Biochemist: The target is a bacterial DUF721 domain-containing protein: MKRKKFSIKPSQIPDIKTVLNETLKGSSLRLLLNKGVIINLFNEIINSLNPIFNSTVKVEDLNLKTKIIVVNVKNSTVKNEIFMYRSYIMNMINEKAGKKVINKIIFK

The starting antibody Fv, with heavy (HC) and light (LC) chains each numbered sequentially, is: VH: EVQLQQSGAELVRPGALVKLSCKASGFTSTNYLIHWVKQRPEQGLEWIGWILLGRDYTIYDPRFRGKASITADTSSNTAYLQLSSLTSEDAAVYYCATGESGESPHFAYWGQGTTLTVSA VL: DIQMTQSPSSLFASLGGKVTITCKASQDIENLLAWFQHKPGKGPRLLIHYASTLQPGIPSRFSGSGSGRDYSFSISNLEPEDIATYYCLQLYAGSTFGGGTKLEIK

All structures and binding effects here are computational predictions, with no experimental measurements behind them.

What does LC L32Y do in the first round?

Structural biologist: Predicted binding is essentially unchanged, so the starting design remains the running best. Leucine and tyrosine at this CDR-L1 position both lie against target Phe83. Elsewhere, HC His35 gains contact with target Met84, while HC Tyr57 loses target Ser87.

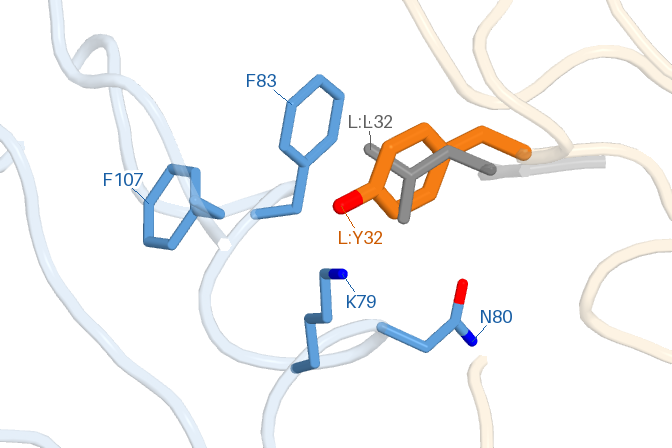
LC L32Y near target Asn80 and Phe83, with the old side chain gray, the new one orange and target residues blue. The close-ups each come from a single predicted structure, whose polar contacts are dashed; the discussion ignores those that don't recur across predictions.

Biochemist: What about HC R55Y, in CDR-H2?

Structural biologist: The calculation strongly disfavors it. HC Arg55 hydrogen-bonds to target Ser48, including its backbone, and rests on target Tyr88. The variant has no reliable placement, but a rigid ring may be a poor substitute for a long, flexible hydrogen-bond donor.

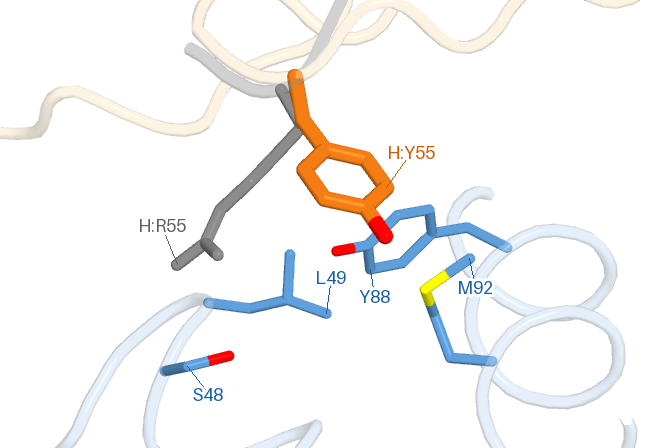
HC R55Y overlaid on the earlier pose, near target Ser48 and Tyr88.

Biochemist: And HC L52F + HC S101I + HC S104G + HC H106S?

Structural biologist: Together they are predicted to impair binding severely. In the running best, HC Leu52 sits against target Tyr85 and Tyr88. In CDR-H3, HC Ser101 hydrogen-bonds to target Asn50 and Glu81, HC Ser104 grazes target Thr77, and HC His106 engages target Asn80, Glu81 and Met84. No dependable complex emerges, and this round cannot single out a cause.

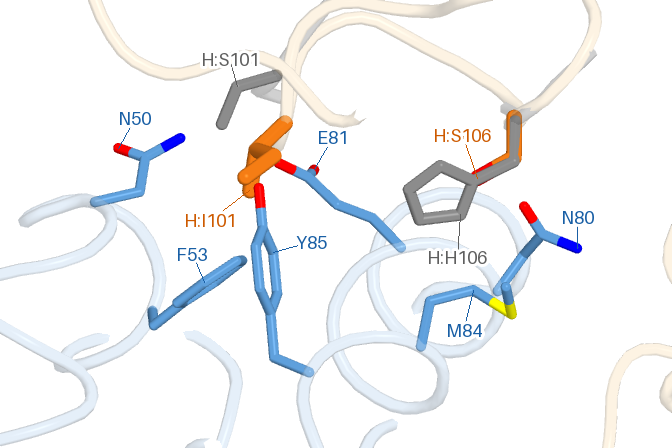
HC S101I + HC H106S overlaid on the earlier pose, near target Asn50, Glu81 and Met84.

Biochemist: How does HC Y57R + LC Y92D fare?

Structural biologist: It is heavily disfavored by the calculation. HC Tyr57 covers target Ser87, Tyr88 and Asn91, while LC Tyr92 meets target Phe83 and hydrogen-bonds through its backbone to target Arg86. Trading both rings for charges plausibly sacrifices that packing, though the variant's pose is too uncertain to tell.

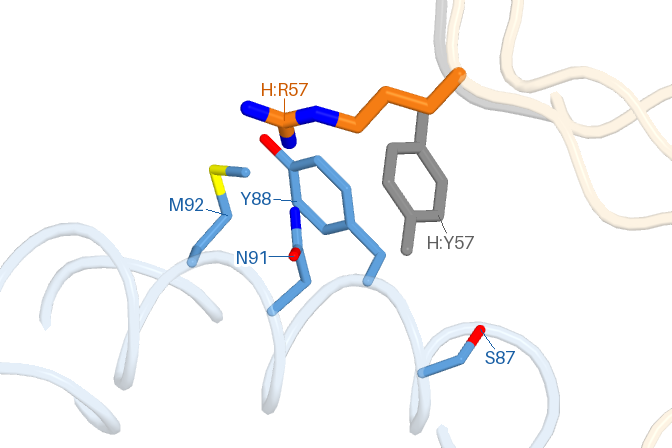
HC Y57R overlaid on the earlier pose, near target Ser87, Tyr88 and Asn91.

Biochemist: What happens with HC L52F alone?

Structural biologist: It is predicted to impair binding sharply, again without a trustworthy pose. The space beside target Tyr85 and Tyr88 seems to fit leucine but not a bulkier ring. This replacement could by itself account for the third round's result.

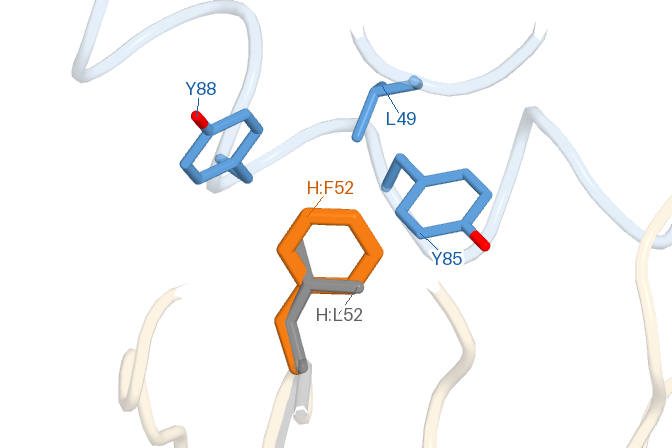
HC L52F overlaid on the earlier pose, near target Tyr85 and Tyr88.

Biochemist: Next is HC S101Q + LC E30D.

Structural biologist: The calculation disfavors the pair. Glutamine may be too long to reproduce the hydrogen bonds from HC Ser101 to target Asn50 and Glu81, whereas LC Glu30 only brushes target Phe107. The variant cannot be positioned confidently, however, and either replacement could contribute.

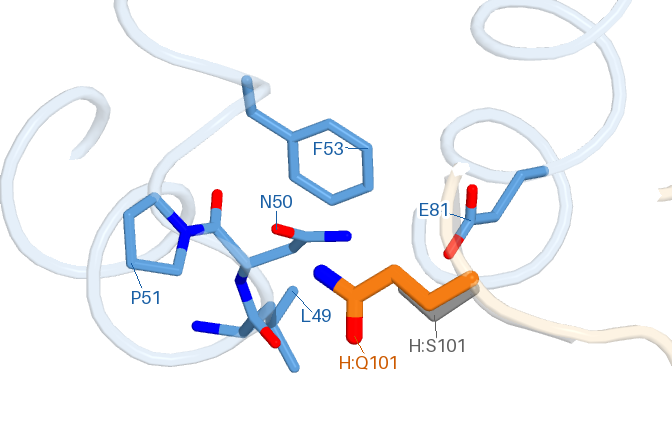
HC S101Q overlaid on the earlier pose, near target Asn50 and Glu81.

Biochemist: What comes of HC L33I + HC R55K + HC H106P + LC L32Y?

Structural biologist: This set is predicted to improve binding and becomes the running best. HC Ile33, in CDR-H1, keeps leucine's contacts with target Met84 and Tyr85. HC Lys55 lies along target Ser48 and Tyr88 without arginine's hydrogen bonds. HC Pro106 retains only target Met84, while LC Tyr32 spreads across target Asn80, Phe83 and Met84.

Nearby, HC Tyr57 gains a hydrogen bond to the backbone of target Ser87, and HC Trp50 leaves target Met84. LC Tyr50 exchanges target Ser76 and its bond to target Lys79 for contact with target Asn80. Better packing may outweigh the lost hydrogen bonds, but the credit belongs to the combination.

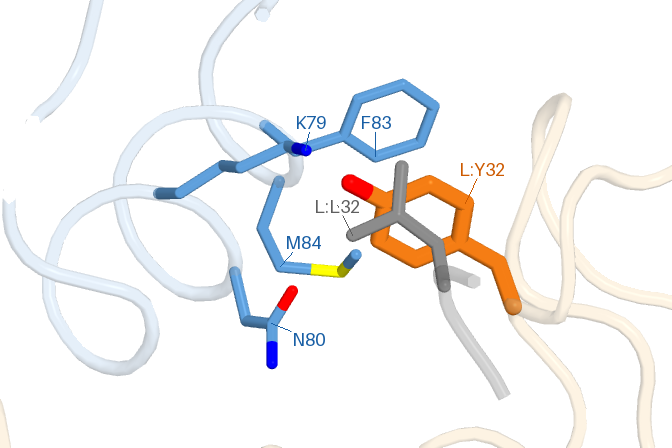
LC L32Y near target Asn80, Phe83 and Met84.

Biochemist: On that background, what does HC E100K + HC S101P do?

Structural biologist: The calculation favors it, so both replacements are carried forward. HC Glu100 has no stable contact, and lysine just reaches target Glu81. HC Pro101 gives up serine's hydrogen bonds, only skimming target Asn50 and Glu81. HC Lys55 now hydrogen-bonds to target Ser48, amid other packing shifts. A positive charge near the target glutamate could help, as could a stiffer loop, but the two are not separated.

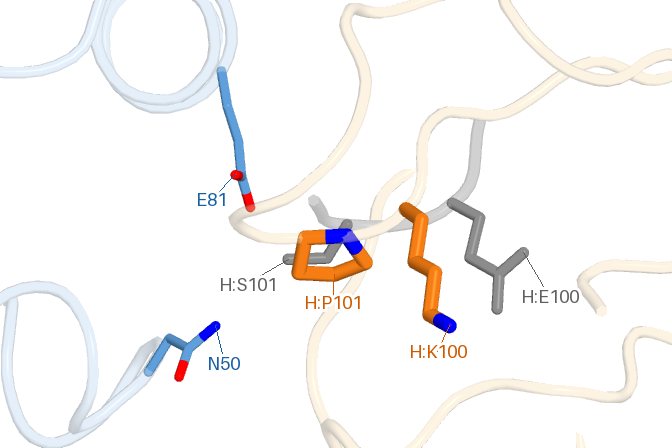
HC E100K + HC S101P near target Asn50 and Glu81.

Biochemist: And HC T30P + LC G94D?

Structural biologist: That pair is predicted to impair binding and is dropped. Neither position touches the target consistently, before or after, so contacts do not explain the result.

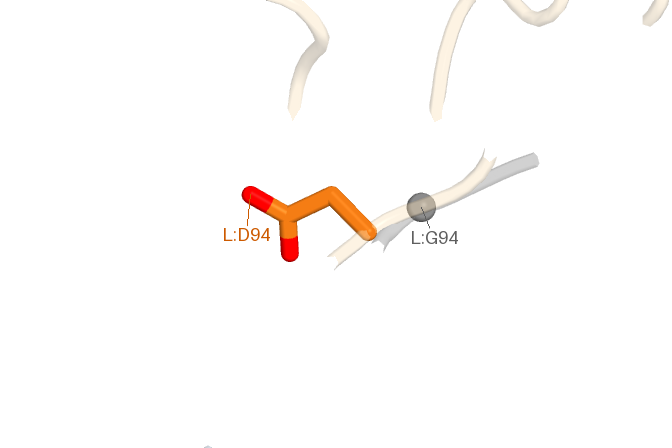
LC G94D, with no target residue close enough to draw.

Biochemist: Does HC S29L change anything?

Structural biologist: The calculation is indifferent, and the running best stands. HC Ser29 lightly touches target Leu49 and Asn50, while leucine finds no lasting partner. This edge of CDR-H1 seems to offer little to a larger hydrophobic side chain.

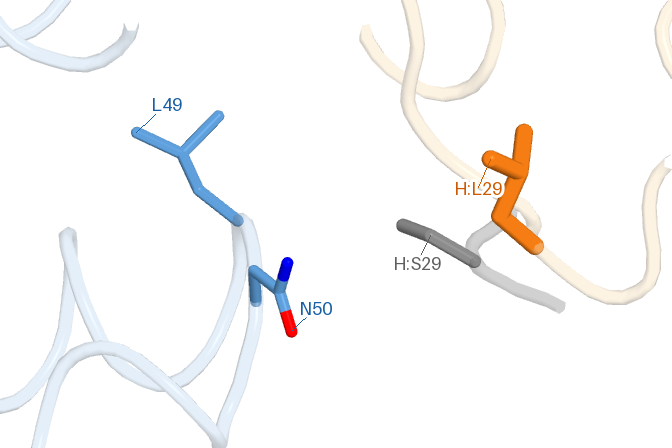
HC S29L near target Leu49 and Asn50.

Biochemist: How about LC Y32I?

Structural biologist: It is disfavored by the calculation, so tyrosine stays. Both residues contact target Phe83, and neighboring binder residues even gain contacts, leaving the cause unclear. The ring may suit this remodelled interface better, although leucine matched tyrosine in the starting design.

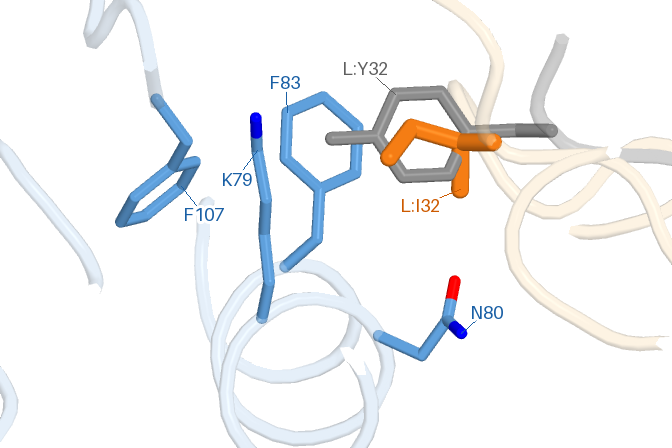
LC Y32I near target Asn80 and Phe83.

Biochemist: What is the outcome for HC S104G alone?

Structural biologist: Binding is predicted to improve, giving a new running best. Glycine loses serine's faint contact with target Thr77. Meanwhile LC Tyr32 settles against target Asn80 and HC Lys55 against target Ser48, and HC Trp50 loses contact with target Met84. Glycine's backbone freedom may let CDR-H3 fit more comfortably. This replacement also appears in the third round's disfavored set, which shows how little a group's result says about each member.

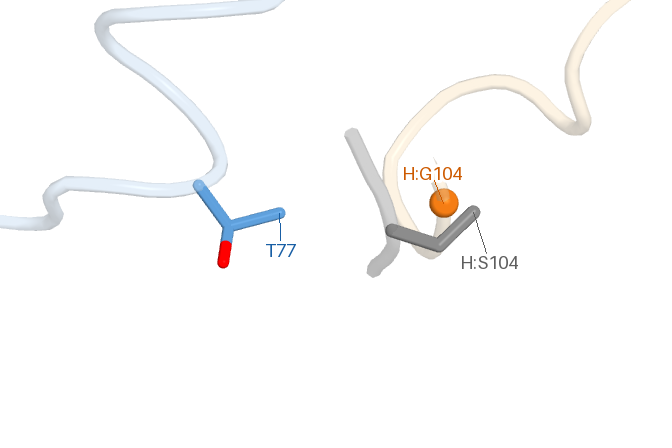
HC S104G near target Thr77.

Biochemist: And its neighbor, HC P105A?

Structural biologist: The calculation favors it, and it joins the running best. HC Pro105 touches target Asn80 in the starting design but has no persistent contact by now, and neither does alanine. Contacts give no explanation; releasing proline's backbone constraint is one possibility.

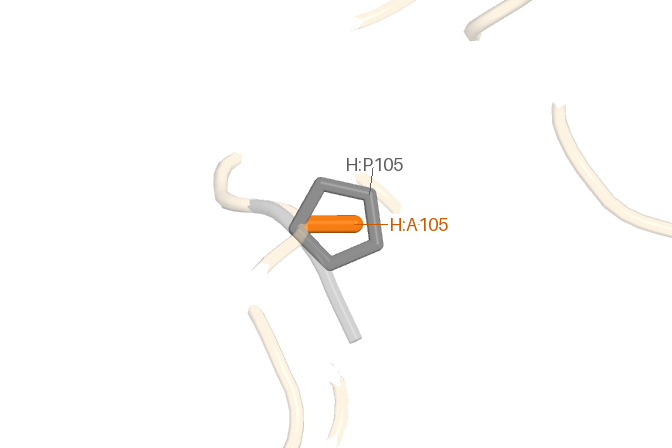
HC P105A, with no target residue close enough to draw.

Biochemist: What does HC T30P + LC G94P give?

Structural biologist: Predicted binding stays about level, so neither is kept. Both positions remain without steady target contact. The comparison with HC T30P + LC G94D casts suspicion on the aspartate in that earlier pair, though the background has changed since.

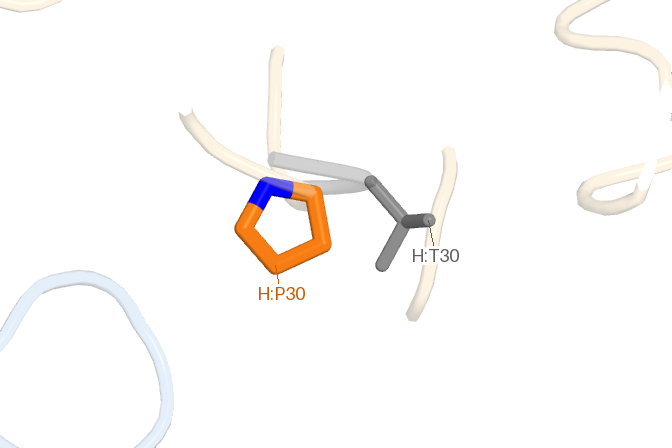
HC T30P, with no target residue close enough to draw.

Biochemist: How does HC P101I + LC Y32L do?

Structural biologist: It is predicted to impair binding greatly. HC Pro101 only grazes target Glu81, whereas isoleucine presses against target Asn50, Phe53 and Tyr85. LC Leu32 keeps target Asn80 and Phe83 but loses tyrosine's contact with target Met84. Crowding at the HC position or thinner packing at the LC position could be responsible. Extra contacts need not mean a better fit.

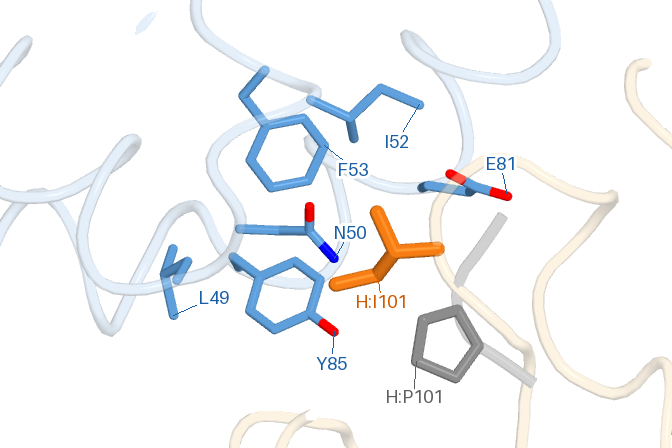
HC P101I near target Asn50, Phe53 and Tyr85.

Biochemist: And HC N31L + LC Y92R?

Structural biologist: The calculation disfavors them, leaving the running best unchanged. HC Leu31 still touches target Leu49, but its side chain cannot make asparagine's hydrogen bonds to the backbone of target Ser48 and Leu49. HC Lys55 also loses target Ser48. LC Arg92 preserves tyrosine's contacts but brings positive charge close to target Arg86 and Lys104. Lost hydrogen bonds and repulsion are both plausible causes.

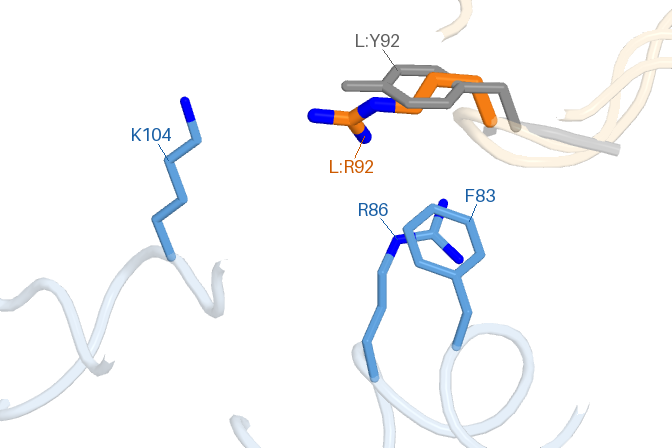
LC Y92R near target Phe83, Arg86 and Lys104.

Biochemist: Which design comes out best overall?

Structural biologist: The one carrying HC L33I + HC R55K + HC E100K + HC S101P + HC S104G + HC P105A + HC H106P + LC L32Y. It is predicted to bind far better than the start, with a confidently modelled interface. Its sequence is: VH: EVQLQQSGAELVRPGALVKLSCKASGFTSTNYIIHWVKQRPEQGLEWIGWILLGKDYTIYDPRFRGKASITADTSSNTAYLQLSSLTSEDAAVYYCATGKPGEGAPFAYWGQGTTLTVSA VL: DIQMTQSPSSLFASLGGKVTITCKASQDIENYLAWFQHKPGKGPRLLIHYASTLQPGIPSRFSGSGSGRDYSFSISNLEPEDIATYYCLQLYAGSTFGGGTKLEIK

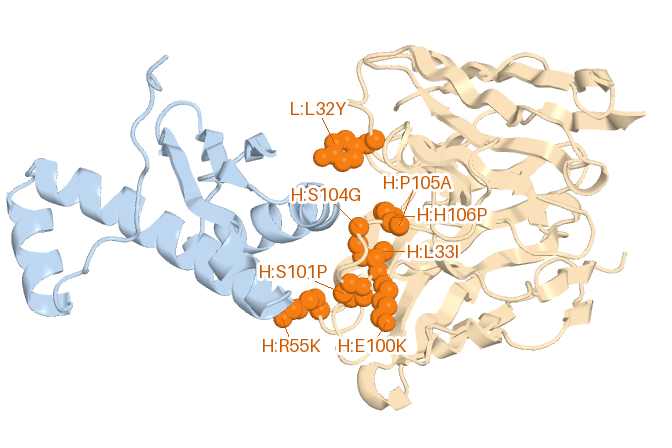
The final complex, with the target pale blue, the binder pale orange and side chains that differ from the start as orange spheres.

Biochemist: So what does this target want from a binder?

Structural biologist: The predictions favor hydrophobic and aromatic coverage of the target's helical surface from Asn80 to Asn91. HC Ile33 and HC Leu52 supply aliphatic packing on target Tyr85, with HC Leu52 and the ring of HC Tyr57 meeting target Tyr88. HC Pro106 and LC Leu91 cover target Met84, and tyrosines at LC 32, 50 and 92 share target Asn80 and Phe83.

Around that core, they favor hydrogen-bond donors, HC Asn31 and HC Lys55, at target Ser48 and Leu49, plus backbone bonds from HC Gly102 to target Glu81 and from LC Tyr92 to target Arg86. In CDR-H3, they prefer lysine and proline together at HC 100 and 101, then small residues at HC 104 and 105.

The clearest things to avoid are phenylalanine at HC 52, tyrosine at HC 55 and isoleucine at LC 32. With less certainty, since the evidence comes from combined replacements, the predictions also argue against larger side chains at HC 101, losing the donor at HC 31, and charges at HC 57, LC 92 or LC 94.